User: How does a minibinder grip a site where aromatic and aliphatic side chains sit among asparagines, lysines and arginines? It has to cover greasy surface without stranding polar groups. The target is a bacterial YdhG-like domain-containing protein.

Target sequence: MKAKTSNPAVLADSAGVDAYMQKLEHPLKGVLEALRKVILSVDSEIGEHIKWNAPSFLYTGEMRPFDPKEYKRYVIVSNVYQKDCIRLVFPSGAKINDTSGLLSGDYADGRRLAFFHNMEEVEAQEGALRNAVKSWLVLLDK

Starting binder, 79 residues: SIFTKENQEEIKKYFEEVAEEEFPDASKEERKEIAKEATEEFVAFMDLLFGLSDMPEIKKYVKNTLENMRPDLREIKNR

Expert: Comparing substitutions with the incumbent, the best design so far, shows how those demands balance. None of these binders has been made or assayed, so structures and outcomes alike are computed.

User: Binder Leu49, in helix 2, rests against target Asn79 and shares a backbone hydrogen bond with it. Will Leu49 to Tyr let the binder engage the target more strongly?

Expert: No, less strongly, by prediction. No reliable bound arrangement emerges, but the ring may be too bulky to lie against the target's strand.

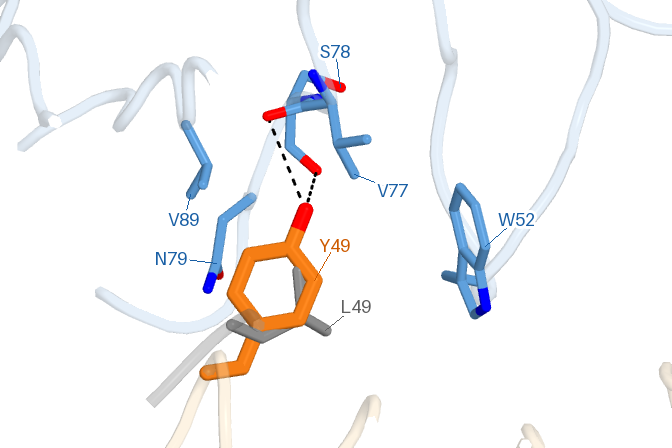
Leu49 to Tyr, with the old side chain gray, the new one orange, and target residues including Val77, Asn79 and Val89 blue. These views use one predicted model apiece and draw its polar contacts as dashes; a bond that most other predictions lack is treated as absent in the text.

User: Binder Leu48, also in helix 2, touches target Trp52, Val89 and Pro91, with a backbone hydrogen bond to Arg111. Should I expect Leu48 to Phe to leave binding intact, or change it?

Expert: Expect a large change for the worse. The binder's placement becomes uncertain, perhaps because a flat ring fits this hydrophobic patch poorly.

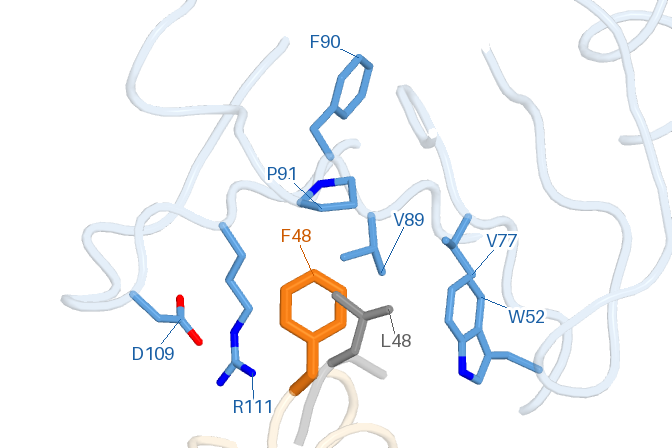
Leu48 to Phe, with target Trp52, Val89, Pro91 and Arg111.

User: Binder Phe50, in the loop after helix 2, lies against target Asn79 and Tyr81, with a backbone hydrogen bond to Arg111. How does Phe50 to Tyr affect the thermodynamic favourability of binding?

Expert: Predicted favourability goes down, and the complex is poorly defined. The added hydroxyl may lose contact with water without finding a partner.

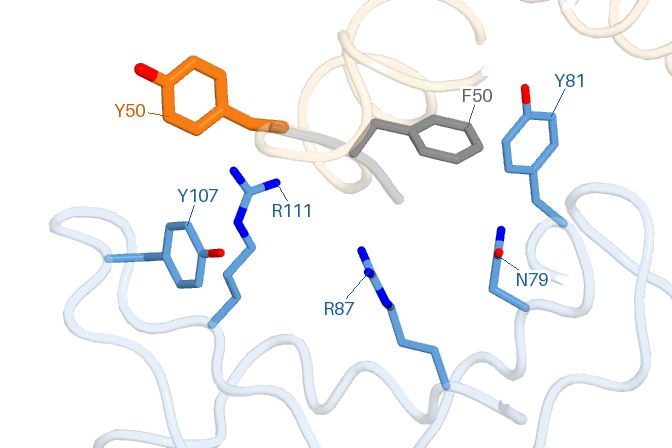
Phe50 to Tyr, with target Asn79, Tyr81 and Arg111.

User: Binder Lys60, in helix 3, has no consistent target contact. How does the Lys60 to Gly design fare against the incumbent?

Expert: It fares better in the prediction and becomes the incumbent, so Gly60 is carried forward. Glycine makes no lasting contact either, and usually destabilizes helices, so the gain is unexplained.

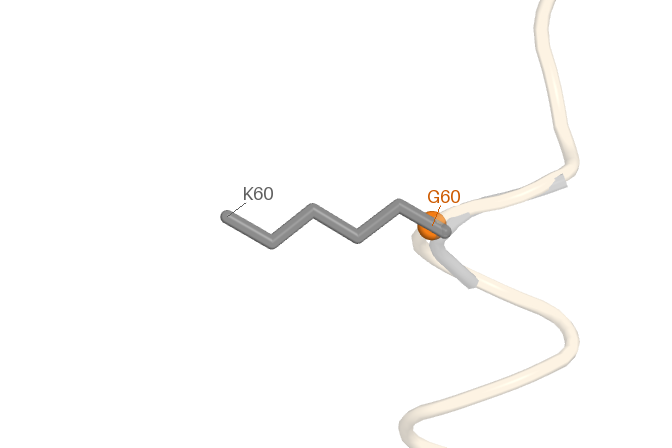
Lys60 to Gly, with no target residue near enough to draw.

User: What does Leu49 to His do to binding, given that leucine's packing and backbone bond with target Asn79?

Expert: It weakens predicted binding. Histidine touches target Val77, Asn79 and Val89, hydrogen-bonds to Asn79 and makes a backbone bond with Arg87. The binder shifts, bringing its Glu41 to target Lys51, Trp52 and Tyr71, while its Phe45, Leu48 and Phe50 lose contact with target Asn53, Trp52 and Arg111, respectively. The new contacts may not repay the cost of accommodating a polar ring.

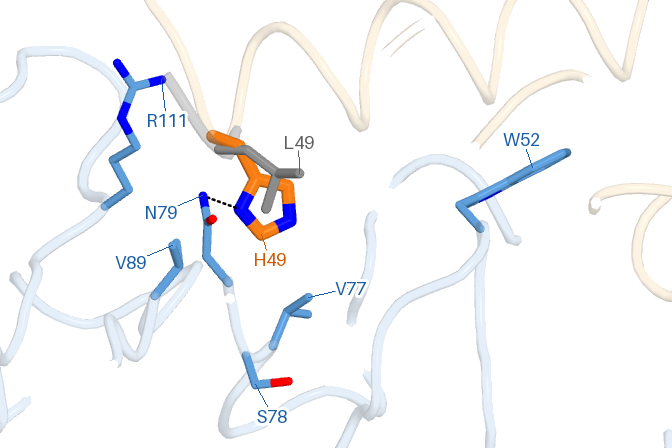
Leu49 to His, with target Val77, Asn79 and Val89.

User: Binder Glu37, in helix 2, only grazes target Lys69. Will Glu37 to Gln make the binder engage more strongly?

Expert: No, about as strongly in the model, so Glu37 stays. Glutamine finds no regular partner, and the charge here seems to matter little.

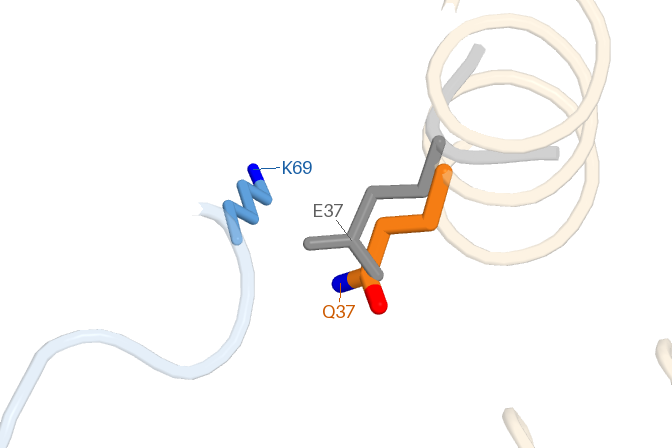
Glu37 to Gln, with target Lys69.

User: In the incumbent, Phe50 touches target Tyr81 and keeps its backbone bond with Arg111. Should Phe50 to Glu leave binding intact, or change it?

Expert: Predicted binding changes greatly for the worse, with no dependable placement. Since tyrosine also loses ground, this position probably prefers a wholly nonpolar side chain, despite the target's nearby arginines.

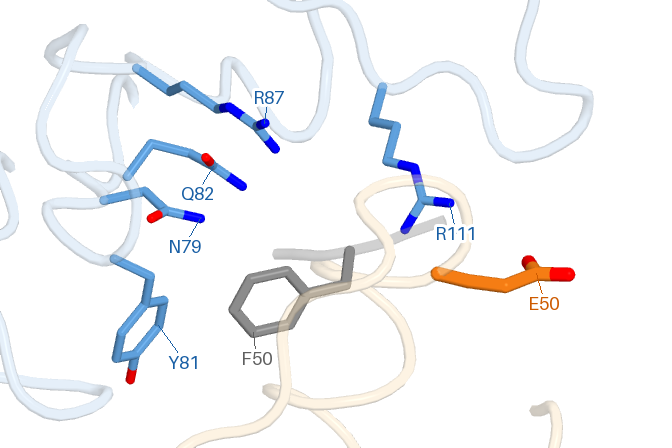
Phe50 to Glu, with target Tyr81, Arg87 and Arg111.

User: Binder Leu48 now nestles among target Trp52, Val77, Val89 and Pro91. How is the favourability of binding affected by Leu48 to Tyr?

Expert: It goes down sharply in the calculation, leaving no trustworthy contacts to inspect. As with phenylalanine, the ring may crowd the patch.

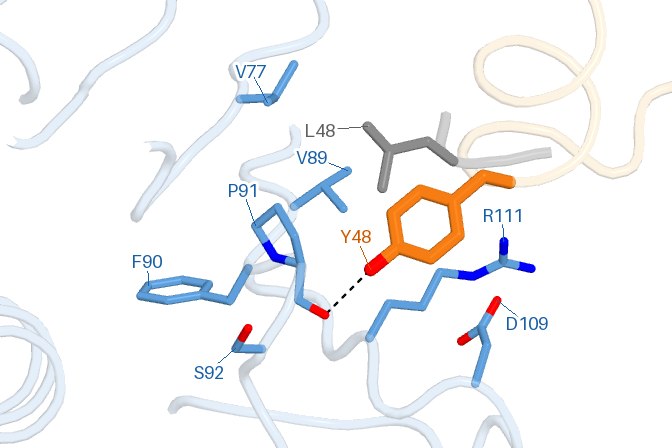
Leu48 to Tyr, with target Val77, Val89 and Pro91.

User: Binder Asp47, in helix 2, has a backbone hydrogen bond with target Arg111. How does Asp47 to Glu compare with the incumbent?

Expert: It is predicted to fare far worse, without a settled binding geometry. The charge is unchanged, so side-chain length may matter, though a backbone contact alone does not explain why.

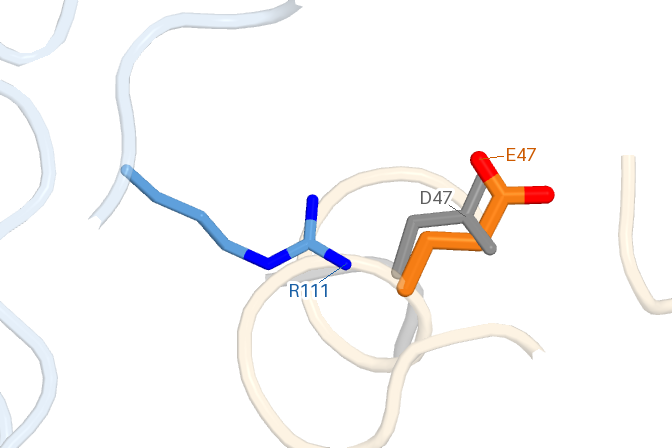
Asp47 to Glu, with target Arg111.

User: Binder Phe45, in helix 2, leans on the target's loop residues Trp52 and Asn53. What does Phe45 to Leu do to binding?

Expert: It greatly weakens modelled binding, and the arrangement becomes unclear. Leucine is hydrophobic too, but probably cannot replace the ring's broad packing surface.

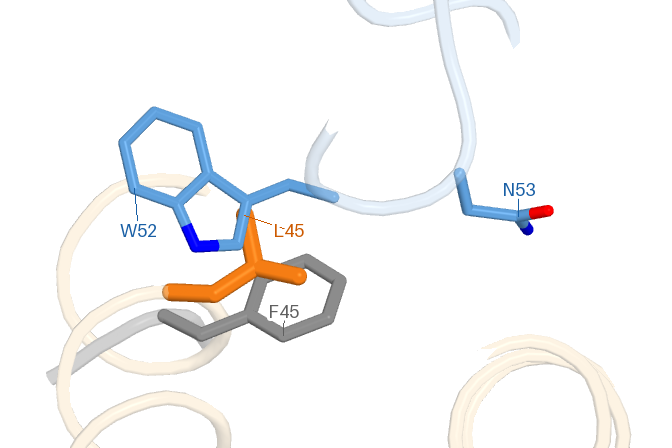
Phe45 to Leu, with target Trp52 and Asn53.

User: Will Leu48 to Val, at the binder position facing target Trp52, Val77, Val89 and Pro91, give stronger engagement?

Expert: No, far weaker engagement is predicted, with no convincing complex. Valine is shorter and less suited to helices. With larger rings also disfavoured, the patch appears to need leucine's particular reach and shape.

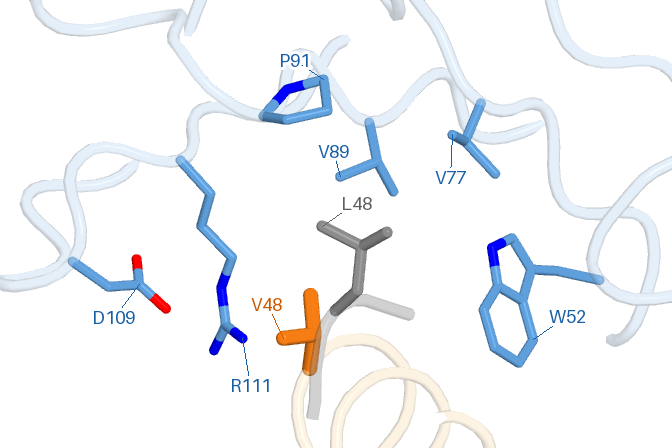
Leu48 to Val, with target Trp52, Val77, Val89 and Pro91.

User: Binder Leu49 still sits against target Asn79. Should I expect Leu49 to Trp to preserve binding, or change it?

Expert: Expect it to become much worse. The binder cannot be placed reliably. Tyrosine, histidine and tryptophan all trail leucine, suggesting that rigid rings suit this spot poorly, the largest least of all.

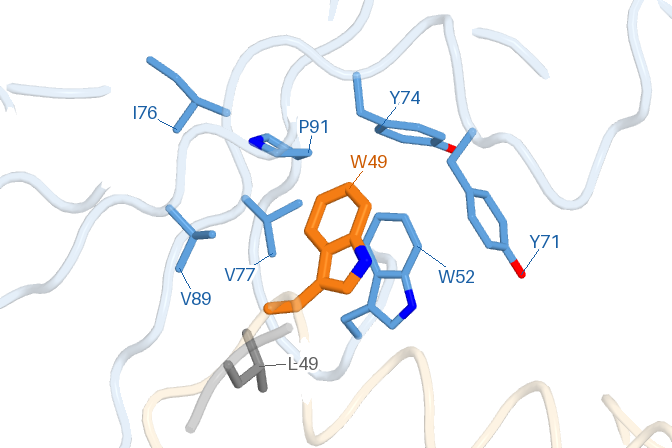
Leu49 to Trp, overlaid on the earlier design's pose, with target Trp52, Tyr71, Val77 and Val89.

User: The binder's terminal Arg79 has no persistent target contact. How does Arg79 to Glu affect the favourability of binding?

Expert: Computed favourability drops steeply, and no clear binding mode remains. The substitution reverses a charge, but the incumbent's contacts do not account for the loss.

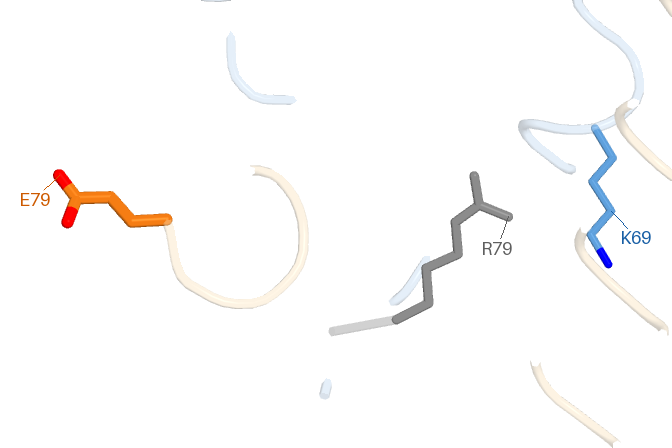
Arg79 to Glu, overlaid on the earlier design's pose, with target Lys69.

User: Binder Glu57, in helix 3, has a backbone hydrogen bond with target Tyr81. How does the Glu57 to Ile design fare?

Expert: It fares worse than the incumbent, by prediction. Isoleucine keeps the bond and adds packing against Tyr81, but the binder moves. Its Leu48, Leu49 and Thr65 gain contacts with target Arg111, Arg87 and Asn53, respectively. Meanwhile its Phe45 and Tyr61 let go of target Asn53, and its Leu48 leaves Trp52. That exchange may be unfavourable overall.

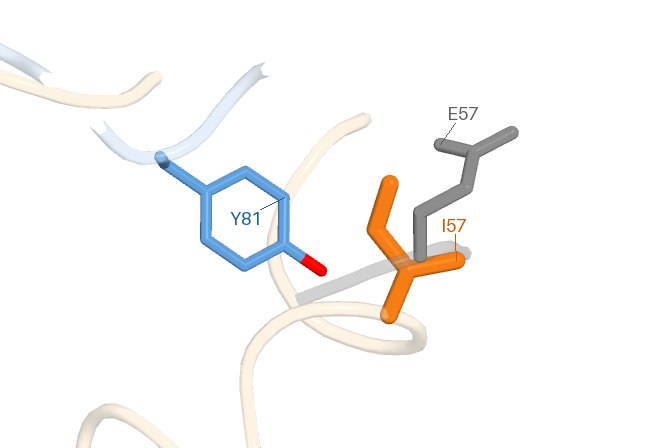
Glu57 to Ile, with target Tyr81.

User: Binder Asp54, in helix 3, forms a salt bridge with target Arg87. What does Asp54 to Glu do to binding?

Expert: It greatly strengthens predicted binding, and Glu54 joins Gly60 in the incumbent. The salt bridge persists as the binder shifts. Its Phe15 reaches target Trp52 and its Glu41 meets Pro68 and Lys69, while its Phe45 leaves target Asn53 and its Leu48 leaves Trp52 and Val89. The extra methylene plausibly preserves the charge pair while allowing a better overall seating.

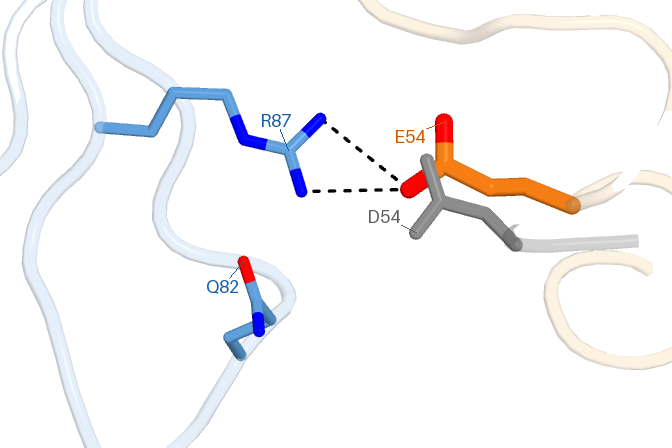
Asp54 to Glu, with target Gln82 and Arg87.

User: Binder Gly51, in the loop between helices 2 and 3, just brushes target Arg111. Will Gly51 to Thr let the binder hold on more strongly?

Expert: No, much less strongly in the model, which yields no credible placement. The turn may need backbone angles that favour glycine, or lack room for a branched side chain.

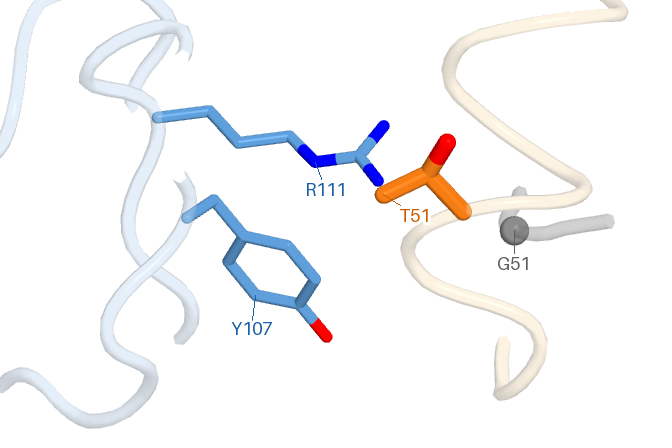
Gly51 to Thr, overlaid on the earlier design's pose, with target Tyr107 and Arg111.

User: Binder Met69, in helix 3, lies against target Trp52. Should I expect Met69 to Ser to leave binding intact, or change it?

Expert: Expect a change for the better, and Ser69 is carried forward. Serine still touches target Trp52, which binder Leu73 now reaches too, while binder Thr65 stops packing against target Asn53. The smaller side chain may let the helix settle around the tryptophan.

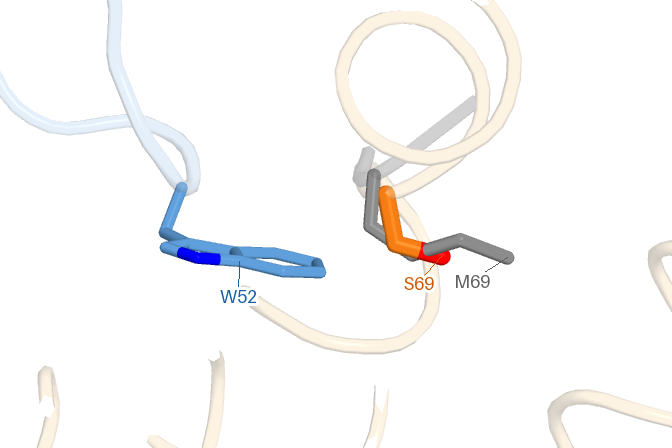
Met69 to Ser, with target Trp52.

User: Which design ranks highest overall?

Expert: The one combining Lys60 to Gly, Asp54 to Glu and Met69 to Ser. It is predicted to bind far better than the starting design, and its interface is modelled with confidence.

Its sequence: SIFTKENQEEIKKYFEEVAEEEFPDASKEERKEIAKEATEEFVAFMDLLFGLSEMPEIKGYVKNTLENSRPDLREIKNR

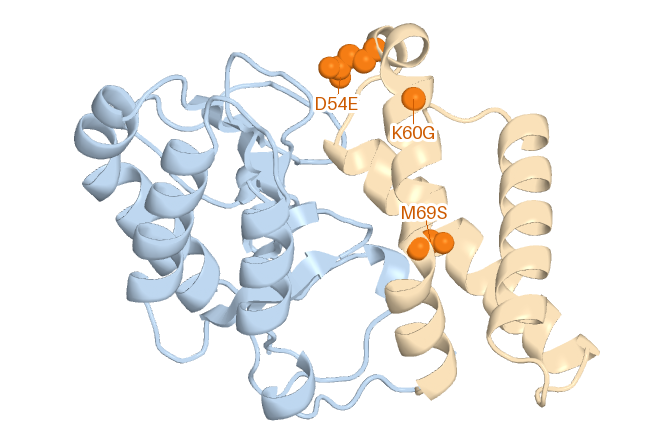
The whole final complex, with the target pale blue, the binder pale orange and side chains that differ from the start as orange spheres.

User: What does this target want from a binder?

Expert: The predictions favour a closely fitted nonpolar core from helix 2 and the following loop. In the top design, binder Phe45 spreads its ring across target Lys51, Trp52, Ala54, Tyr71 and Val77. Binder Leu48 meets target Tyr71 and Pro91, binder Leu49 meets Val77 and Asn79, and binder Phe50 meets Asn79 and Tyr81. Backbone hydrogen bonds tie this stretch to target Asn79, Arg87 and Arg111.

Around that core, they favour glutamate over aspartate at binder position 54, opposite target Arg87, and a small serine at 69 beside target Trp52. Binder Phe15, Phe42, Thr65 and Leu73 also surround that tryptophan, Ile58 and Tyr61 flank target Tyr81, and binder Asp72 and Glu75 pair with target Lys51, though no substitution tests those positions. Gly60 is favoured for no evident structural reason.

On the binder, the predictions argue against rings at 48 or 49, valine at 48, leucine at 45 and polar groups at 50. They also favour keeping Asp47, Gly51, Glu57 and Arg79. Even a conservative substitution needs judging in place, since the same added methylene greatly improves predicted binding at position 54 and greatly harms it at 47.